# Reshaping a nanobody's interface with an OsmC family protein

The target was an OsmC family protein from Bacillota.

Target sequence: MITVTGTRENYIAEMTADRGTLNATHCDIPVEQGGDNAYMRPGETLLSALGACMNITARKYLNRDGLDYESVTVKAEMARENGVTKIRTKLEIHGALSQADKDRIIAEVASCPVCEILSGPIELGKLD

Starting nanobody, numbered sequentially along the chain: QVQLQESGGGLVQAGGSLRLSCAASGTGYSISRMGWYRQAPGKEREFVAAILRRGKTNYADSVKGRFTISRDNAKNTVYLQMNSLKPEDTAVYYCAVDAVDLRDWLMDDYWGQGTQVTVSS

This is the structural model for those sequences.
Amino acid sequence: MITVTGTRENYIAEMTADRGTLNATHCDIPVEQGGDNAYMRPGETLLSALGACMNITARKYLNRDGLDYESVTVKAEMARENGVTKIRTKLEIHGALSQADKDRIIAEVASCPVCEILSGPIELGKLD
Amino acid sequence: QVQLQESGGGLVQAGGSLRLSCAASGTGYSISRMGWYRQAPGKEREFVAAILRRGKTNYADSVKGRFTISRDNAKNTVYLQMNSLKPEDTAVYYCAVDAVDLRDWLMDDYWGQGTQVTVSS
């Protein structure tokens, strides 16, 4: 479960997970909207969850297949087009491995859990 | 846990065919990428083929055009149709699946025990 807490003092939101490890991170909004611009915005955090899932999945696949790499980067952006929200990503694998291996890993990353969640129907409800 | 049930290995003459099957099961898991790897004696395990949930496939160059991977999502079962088999295809073939734990939405891989494929000249 994730708990997100804020107070009346600002618009900073503190996010904590209850998985036996206290991992706190934060969101904020721009100064022109009354925030402090101290952290990423909620929309950027959504894209970061996707990018992180793709990055971790790619590295798991690279390691499983014994492919030697230096780093993986994922860029993500979101736009509204004709009433549809579109999310676009670019995954790059840096290292001495072949382009054919990079292309295979990039294609398979679509199996990442967040990729599949965002590609399917979503129902929002209340937590009891 | 995810459990894998492999079948379909055996001995076949060069030019012959075999079909491997692997059924995945596990309460509280969703099966995503499914695939096959192989390991010949004295060699490292190598990628053979994979199929994504929506049907996109990938093949190692050494098997392209001879092997066909497919899946039945209702049964969470992956198949490897191996045609025009060569002695160099002799290996233990491993089913490997990616499964998402629906409690924490993390993905991990699960491996079968392997099935021997032997191609004689």

All structures and binding outcomes here were computed, not measured.

## CDR1 and CDR2 around target E108, and CDR3 beside target R64

The first mutant changed R to E at position 33 in CDR1. The arginine had rested against target Y61 and formed a salt bridge with E108, while lying near the positively charged R64 and R104. The mutant greatly underperformed the starting design in silico and could not be placed reliably on the target. Glutamate probably turned the attraction to E108 into repulsion. The starting design remained the running best.

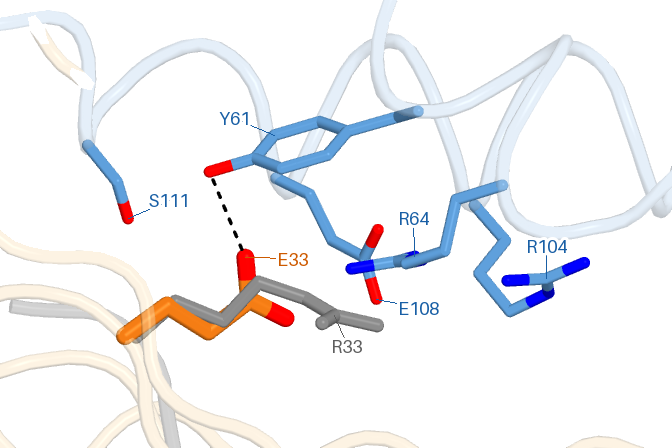
R to E at position 33, with the old side chain gray, the new one orange, and target Y61, R64, R104, E108 and S111 blue. Each close-up shows one of several predicted models, with close polar atoms joined by dashes; a bond that most other predictions lack is treated as absent in the text.

Three CDR2 replacements came together: L to Y at position 52, R to F at position 53 and R to Y at position 54. Binder L52 had leaned on target E108, R53 had paired with target E116, and R54 had grazed target S119. This mutant was expected to be a much weaker binder, and it had no dependable binding geometry. The lost salt bridge or the aromatic bulk could have been responsible.

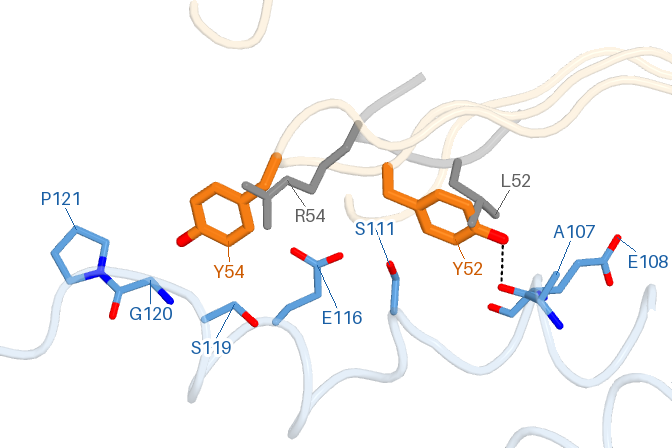
L to Y at position 52 and R to Y at position 54, near target E108, E116 and S119.

In CDR3, D to G at position 109 removed a side chain that lay against target R64. Predicted binding was about the same, and the replacement was not kept. Glycine made no lasting contact, suggesting that the aspartate had contributed little.

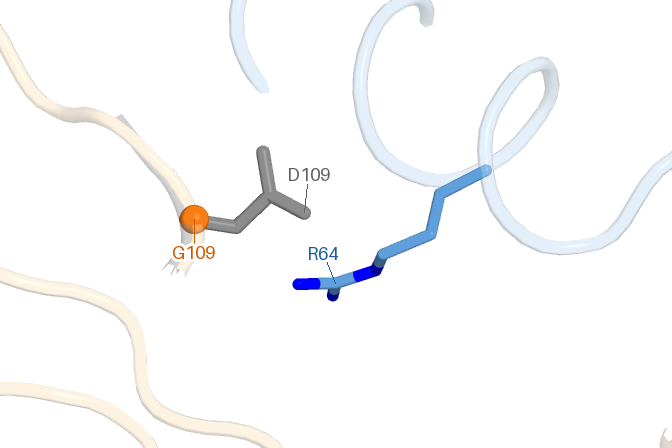
D to G at position 109, beside target R64.

Next, L to F at position 52 altered only the leucine resting on target E108. The mutant underperformed badly in silico, with no trustworthy placement. A rigid ring may have fitted this part of the helix less well than a branched aliphatic side chain.

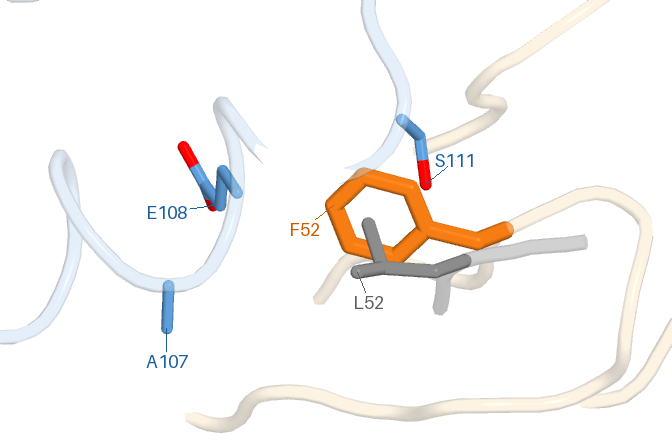
L to F at position 52, with target A107, E108 and S111.

Another mutant changed the same contact with target E108 through L to H at position 52. It was expected to be a weaker binder, though the loss was smaller than with phenylalanine. Its placement was again uncertain. A smaller, more polar ring apparently could not substitute for leucine either.

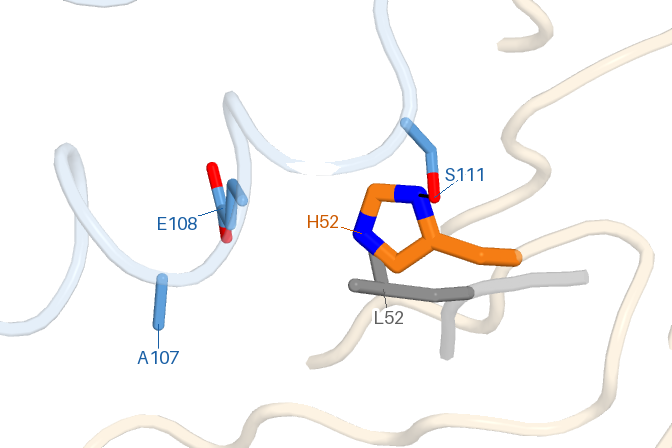
L to H at position 52, with target A107, E108 and S111.

The next mutant combined R to N at position 33, K to N at position 56 and D to Y at position 109. Binder R33 had contacted target Y61 and E108, K56 in CDR2 had brushed target A107, and D109 had touched target R64. The combination greatly outperformed the starting design in silico and became the running best.

Binder N33 hydrogen-bonded to target S111 and the backbone of E108, N56 had no steady partner, and Y109 lay against target K60 and R64. Elsewhere, binder L52 reached target A107 and binder R54 engaged target E116 and S119, while binder N58 lost its hydrogen bond to E108. Asparagine may have relieved repulsion from the target's arginines, and tyrosine may have improved packing, but no replacement could be credited alone.

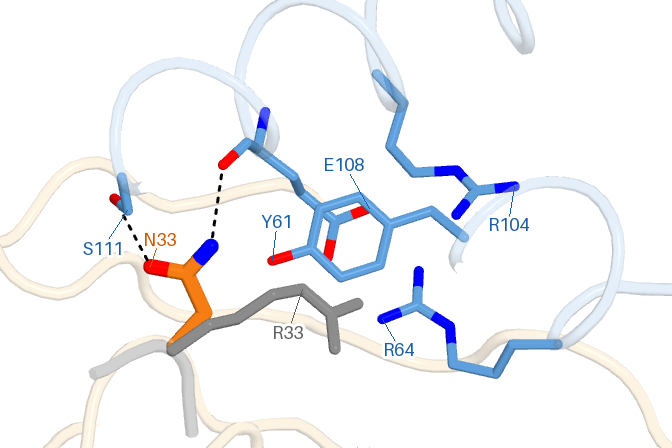
R to N at position 33, among target Y61, R64, R104, E108 and S111.

## CDR3 near target K60 and P113

On this background, D to S at position 108 replaced a binder aspartate that only skimmed target K60. The mutant roughly matched the running best in silico and was set aside. Serine found no stable partner, and binder M107 lost contact with target T57, apparently at little cost.

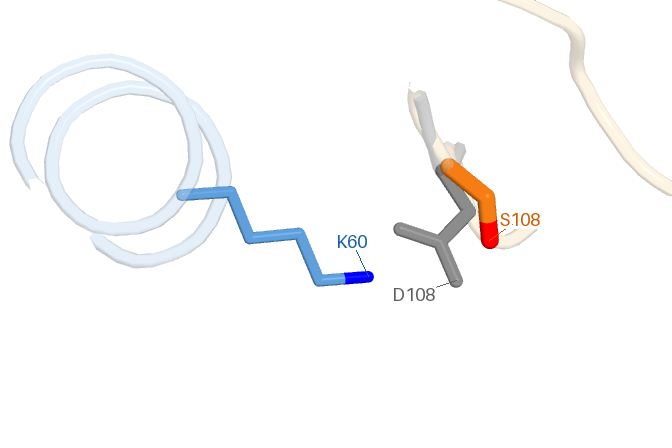
D to S at position 108, beside target K60.

V to L at position 100 lengthened the binder side chain that sat on target P113. The result was expected to be a weaker binder. Leucine still touched the proline, but binder M107 no longer packed against target T57 or Y61. The extra length may have shifted the loop, disturbing contacts several residues away.

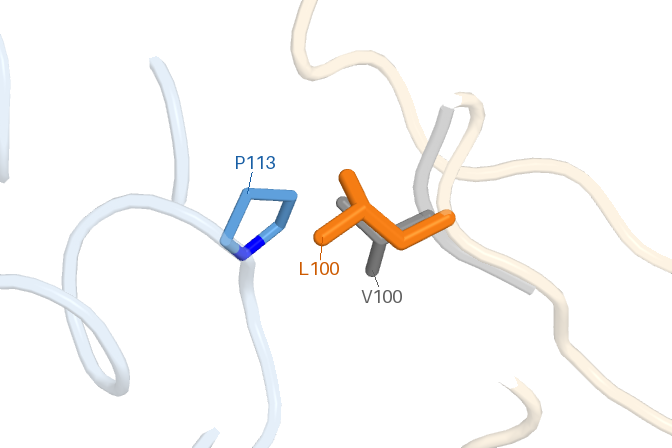
V to L at position 100, beside target P113.

## The target helix from D103 to E108 and its surroundings

N to W at position 58 replaced a CDR2 asparagine lying against target R104. This mutant outperformed the running best in silico and took its place. Tryptophan spread across target D103, R104 and A107, so its broad ring probably covered helix surface that asparagine could not reach.

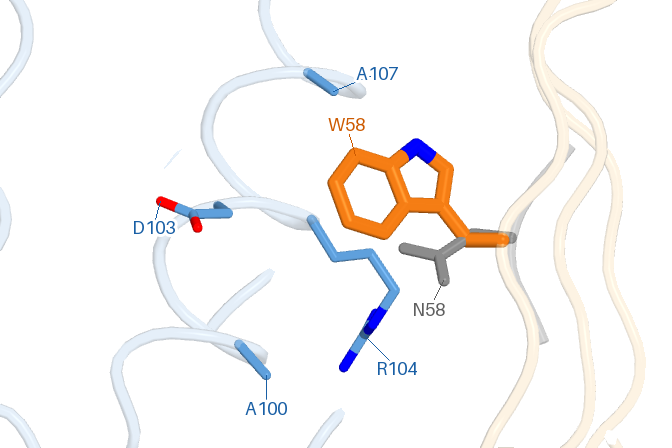
N to W at position 58, with target A100, D103, R104 and A107.

The following mutant carried N to R at position 33, W to N at position 58 and D to S at position 98. Binder N33 had bonded to target S111 and the E108 backbone, and W58 had covered target D103, R104 and A107. In CDR3, D98 had engaged target Y61 and formed a salt bridge with R64, close to the like-charged E108. A far weaker binder was predicted.

R33 regained its salt bridge with target E108 but sat near the positive R64, N58 scarcely reached target R104, and S98 still held target Y61. Binder L52 and R53 also lost packing contacts. The two reversions plausibly undid earlier gains, though this mutant could not separate their effects from the serine's.

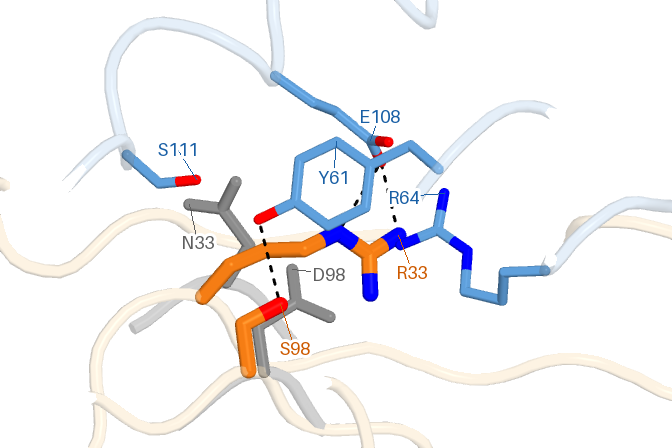
N to R at position 33 and D to S at position 98, with target Y61, R64, E108 and S111.

L to F at position 52 was then joined by R to L at position 54 and Y to W at position 109. Binder L52 had touched target A107 and E108, R54 had paired with target E116, and Y109 had rested on target K60 and R64. The mutant underperformed by a wide margin in silico. Both new rings kept those partners, but L54 made no steady contact, and binder M107 lost its packing against target T57 and K60. The missing salt bridge was one plausible cause, as was F52, which had already fared poorly alone.

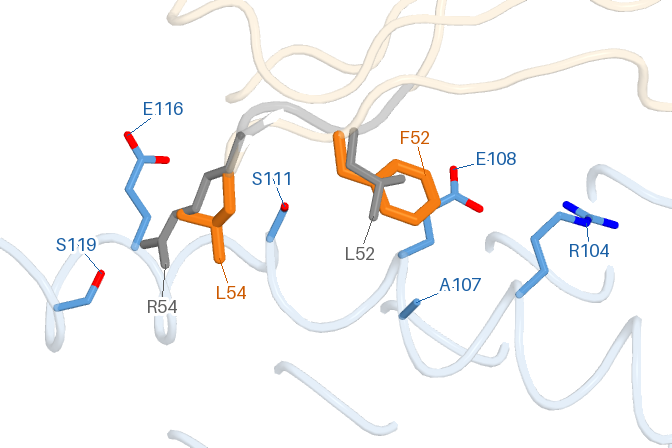
L to F at position 52 and R to L at position 54, near target A107, E108 and E116.

## Around target K60, R104 and Y61

D to E at position 108 extended the binder side chain that had just reached target K60. Predicted binding was essentially unchanged, so aspartate stayed. Glutamate formed a salt bridge with K60, but binder M107 stopped packing against that lysine and binder R53 lost target E116. The gain and losses may have cancelled out.

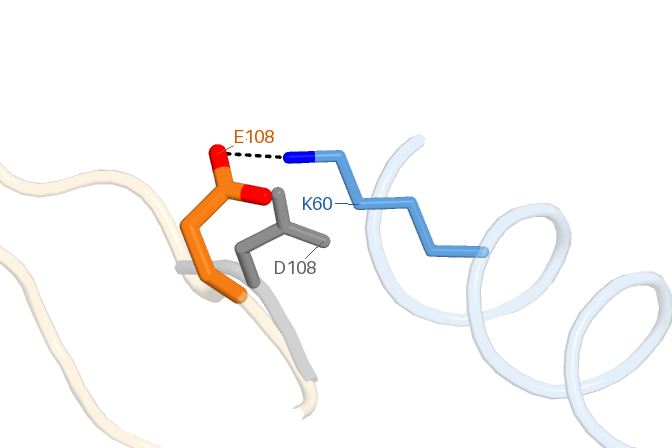
D to E at position 108, beside target K60.

W to S at position 58 exchanged the ring covering target D103, R104 and A107 for a small polar group. The mutant underperformed in silico. Serine made only glancing contact with R104, supporting the idea that broad coverage mattered here.

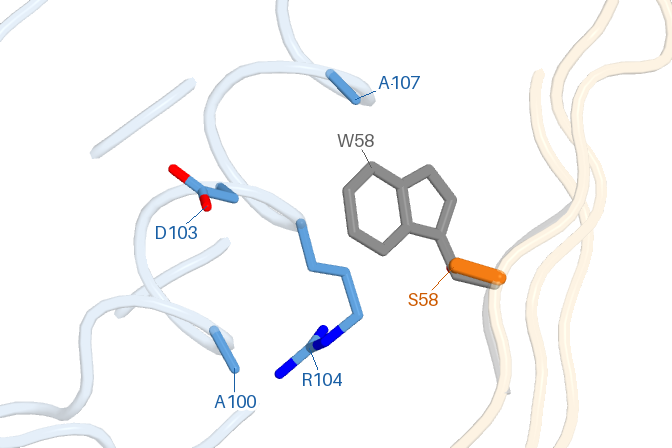
W to S at position 58, with target A100, D103, R104 and A107.

D to S at position 98 was next made alone, replacing the aspartate that contacted target Y61 and R64 near E108. This mutant was expected to be a stronger binder and became the running best. Serine kept the hydrogen bond and packing with Y61, while binder S32 and R53 gained contacts with target S111. Removing a negative charge near E108 probably outweighed losing the salt bridge to R64. The result also pointed to the reversions as the trouble in the earlier triple mutant containing S98.

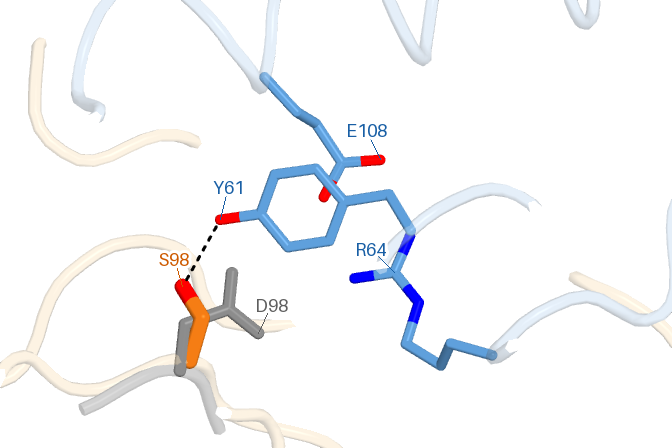
D to S at position 98, with target Y61, R64 and E108.

N to Y at position 33 replaced an asparagine that now hydrogen-bonded to target Y61, S111 and the E108 backbone. The mutant heavily underperformed in silico, and no reliable complex emerged. Tyrosine was probably too bulky and rigid to reproduce those close polar contacts.

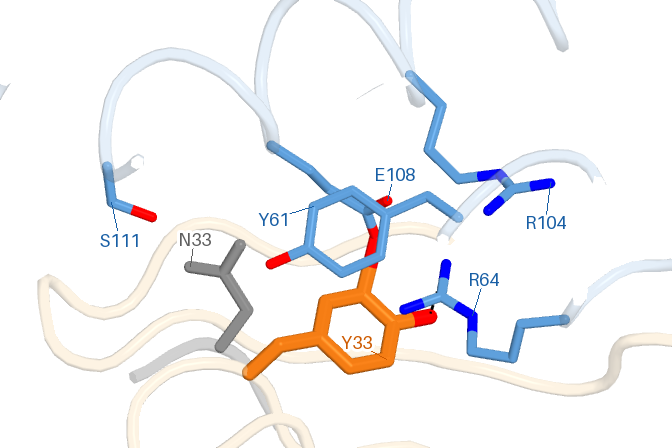
N to Y at position 33, among target Y61, R64, R104, E108 and S111.

## The whole interface

The best design overall carried R to N at position 33, K to N at position 56, N to W at position 58, D to S at position 98 and D to Y at position 109. It had a confidently modelled interface and was expected to be a much stronger binder than the starting nanobody.

Its sequence: QVQLQESGGGLVQAGGSLRLSCAASGTGYSISNMGWYRQAPGKEREFVAAILRRGNTWYADSVKGRFTISRDNAKNTVYLQMNSLKPEDTAVYYCAVSAVDLRDWLMDYYWGQGTQVTVSS

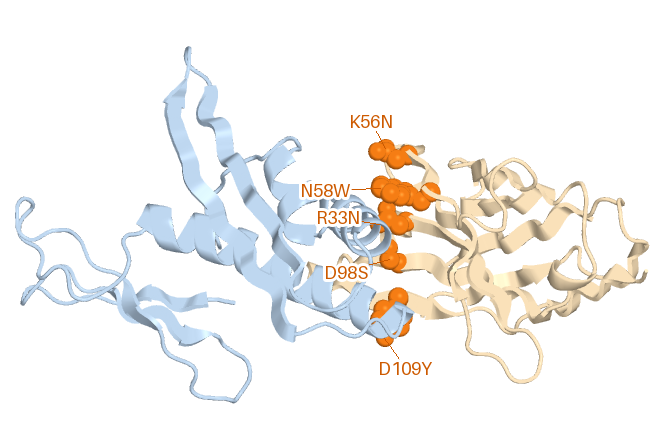
The final complex, with the target pale blue, the binder pale orange and side chains that differ from the start as orange spheres.

The predictions favored small, neutral hydrogen-bonding residues at binder positions 33 and 98, facing target Y61 and the mixed charges around it. In CDR2, they favored leucine at 52 against target A107 and E108, a broad aromatic at 58 over target D103 to A107, and arginines at 53 and 54 near target E116, although those arginines were only replaced in combinations.

In CDR3, compact V100 suited target P113, and M107 spanned target T57, K60, Y61 and P113. Y109 added packing, though its benefit was never isolated. Binder Y37, F47, W105 and W111 also made contacts but, like M107, were never varied. The predictions argued against rings at binder position 52, charge or bulk at 33, small side chains at 58, negative charge at 98 and extra length at 100.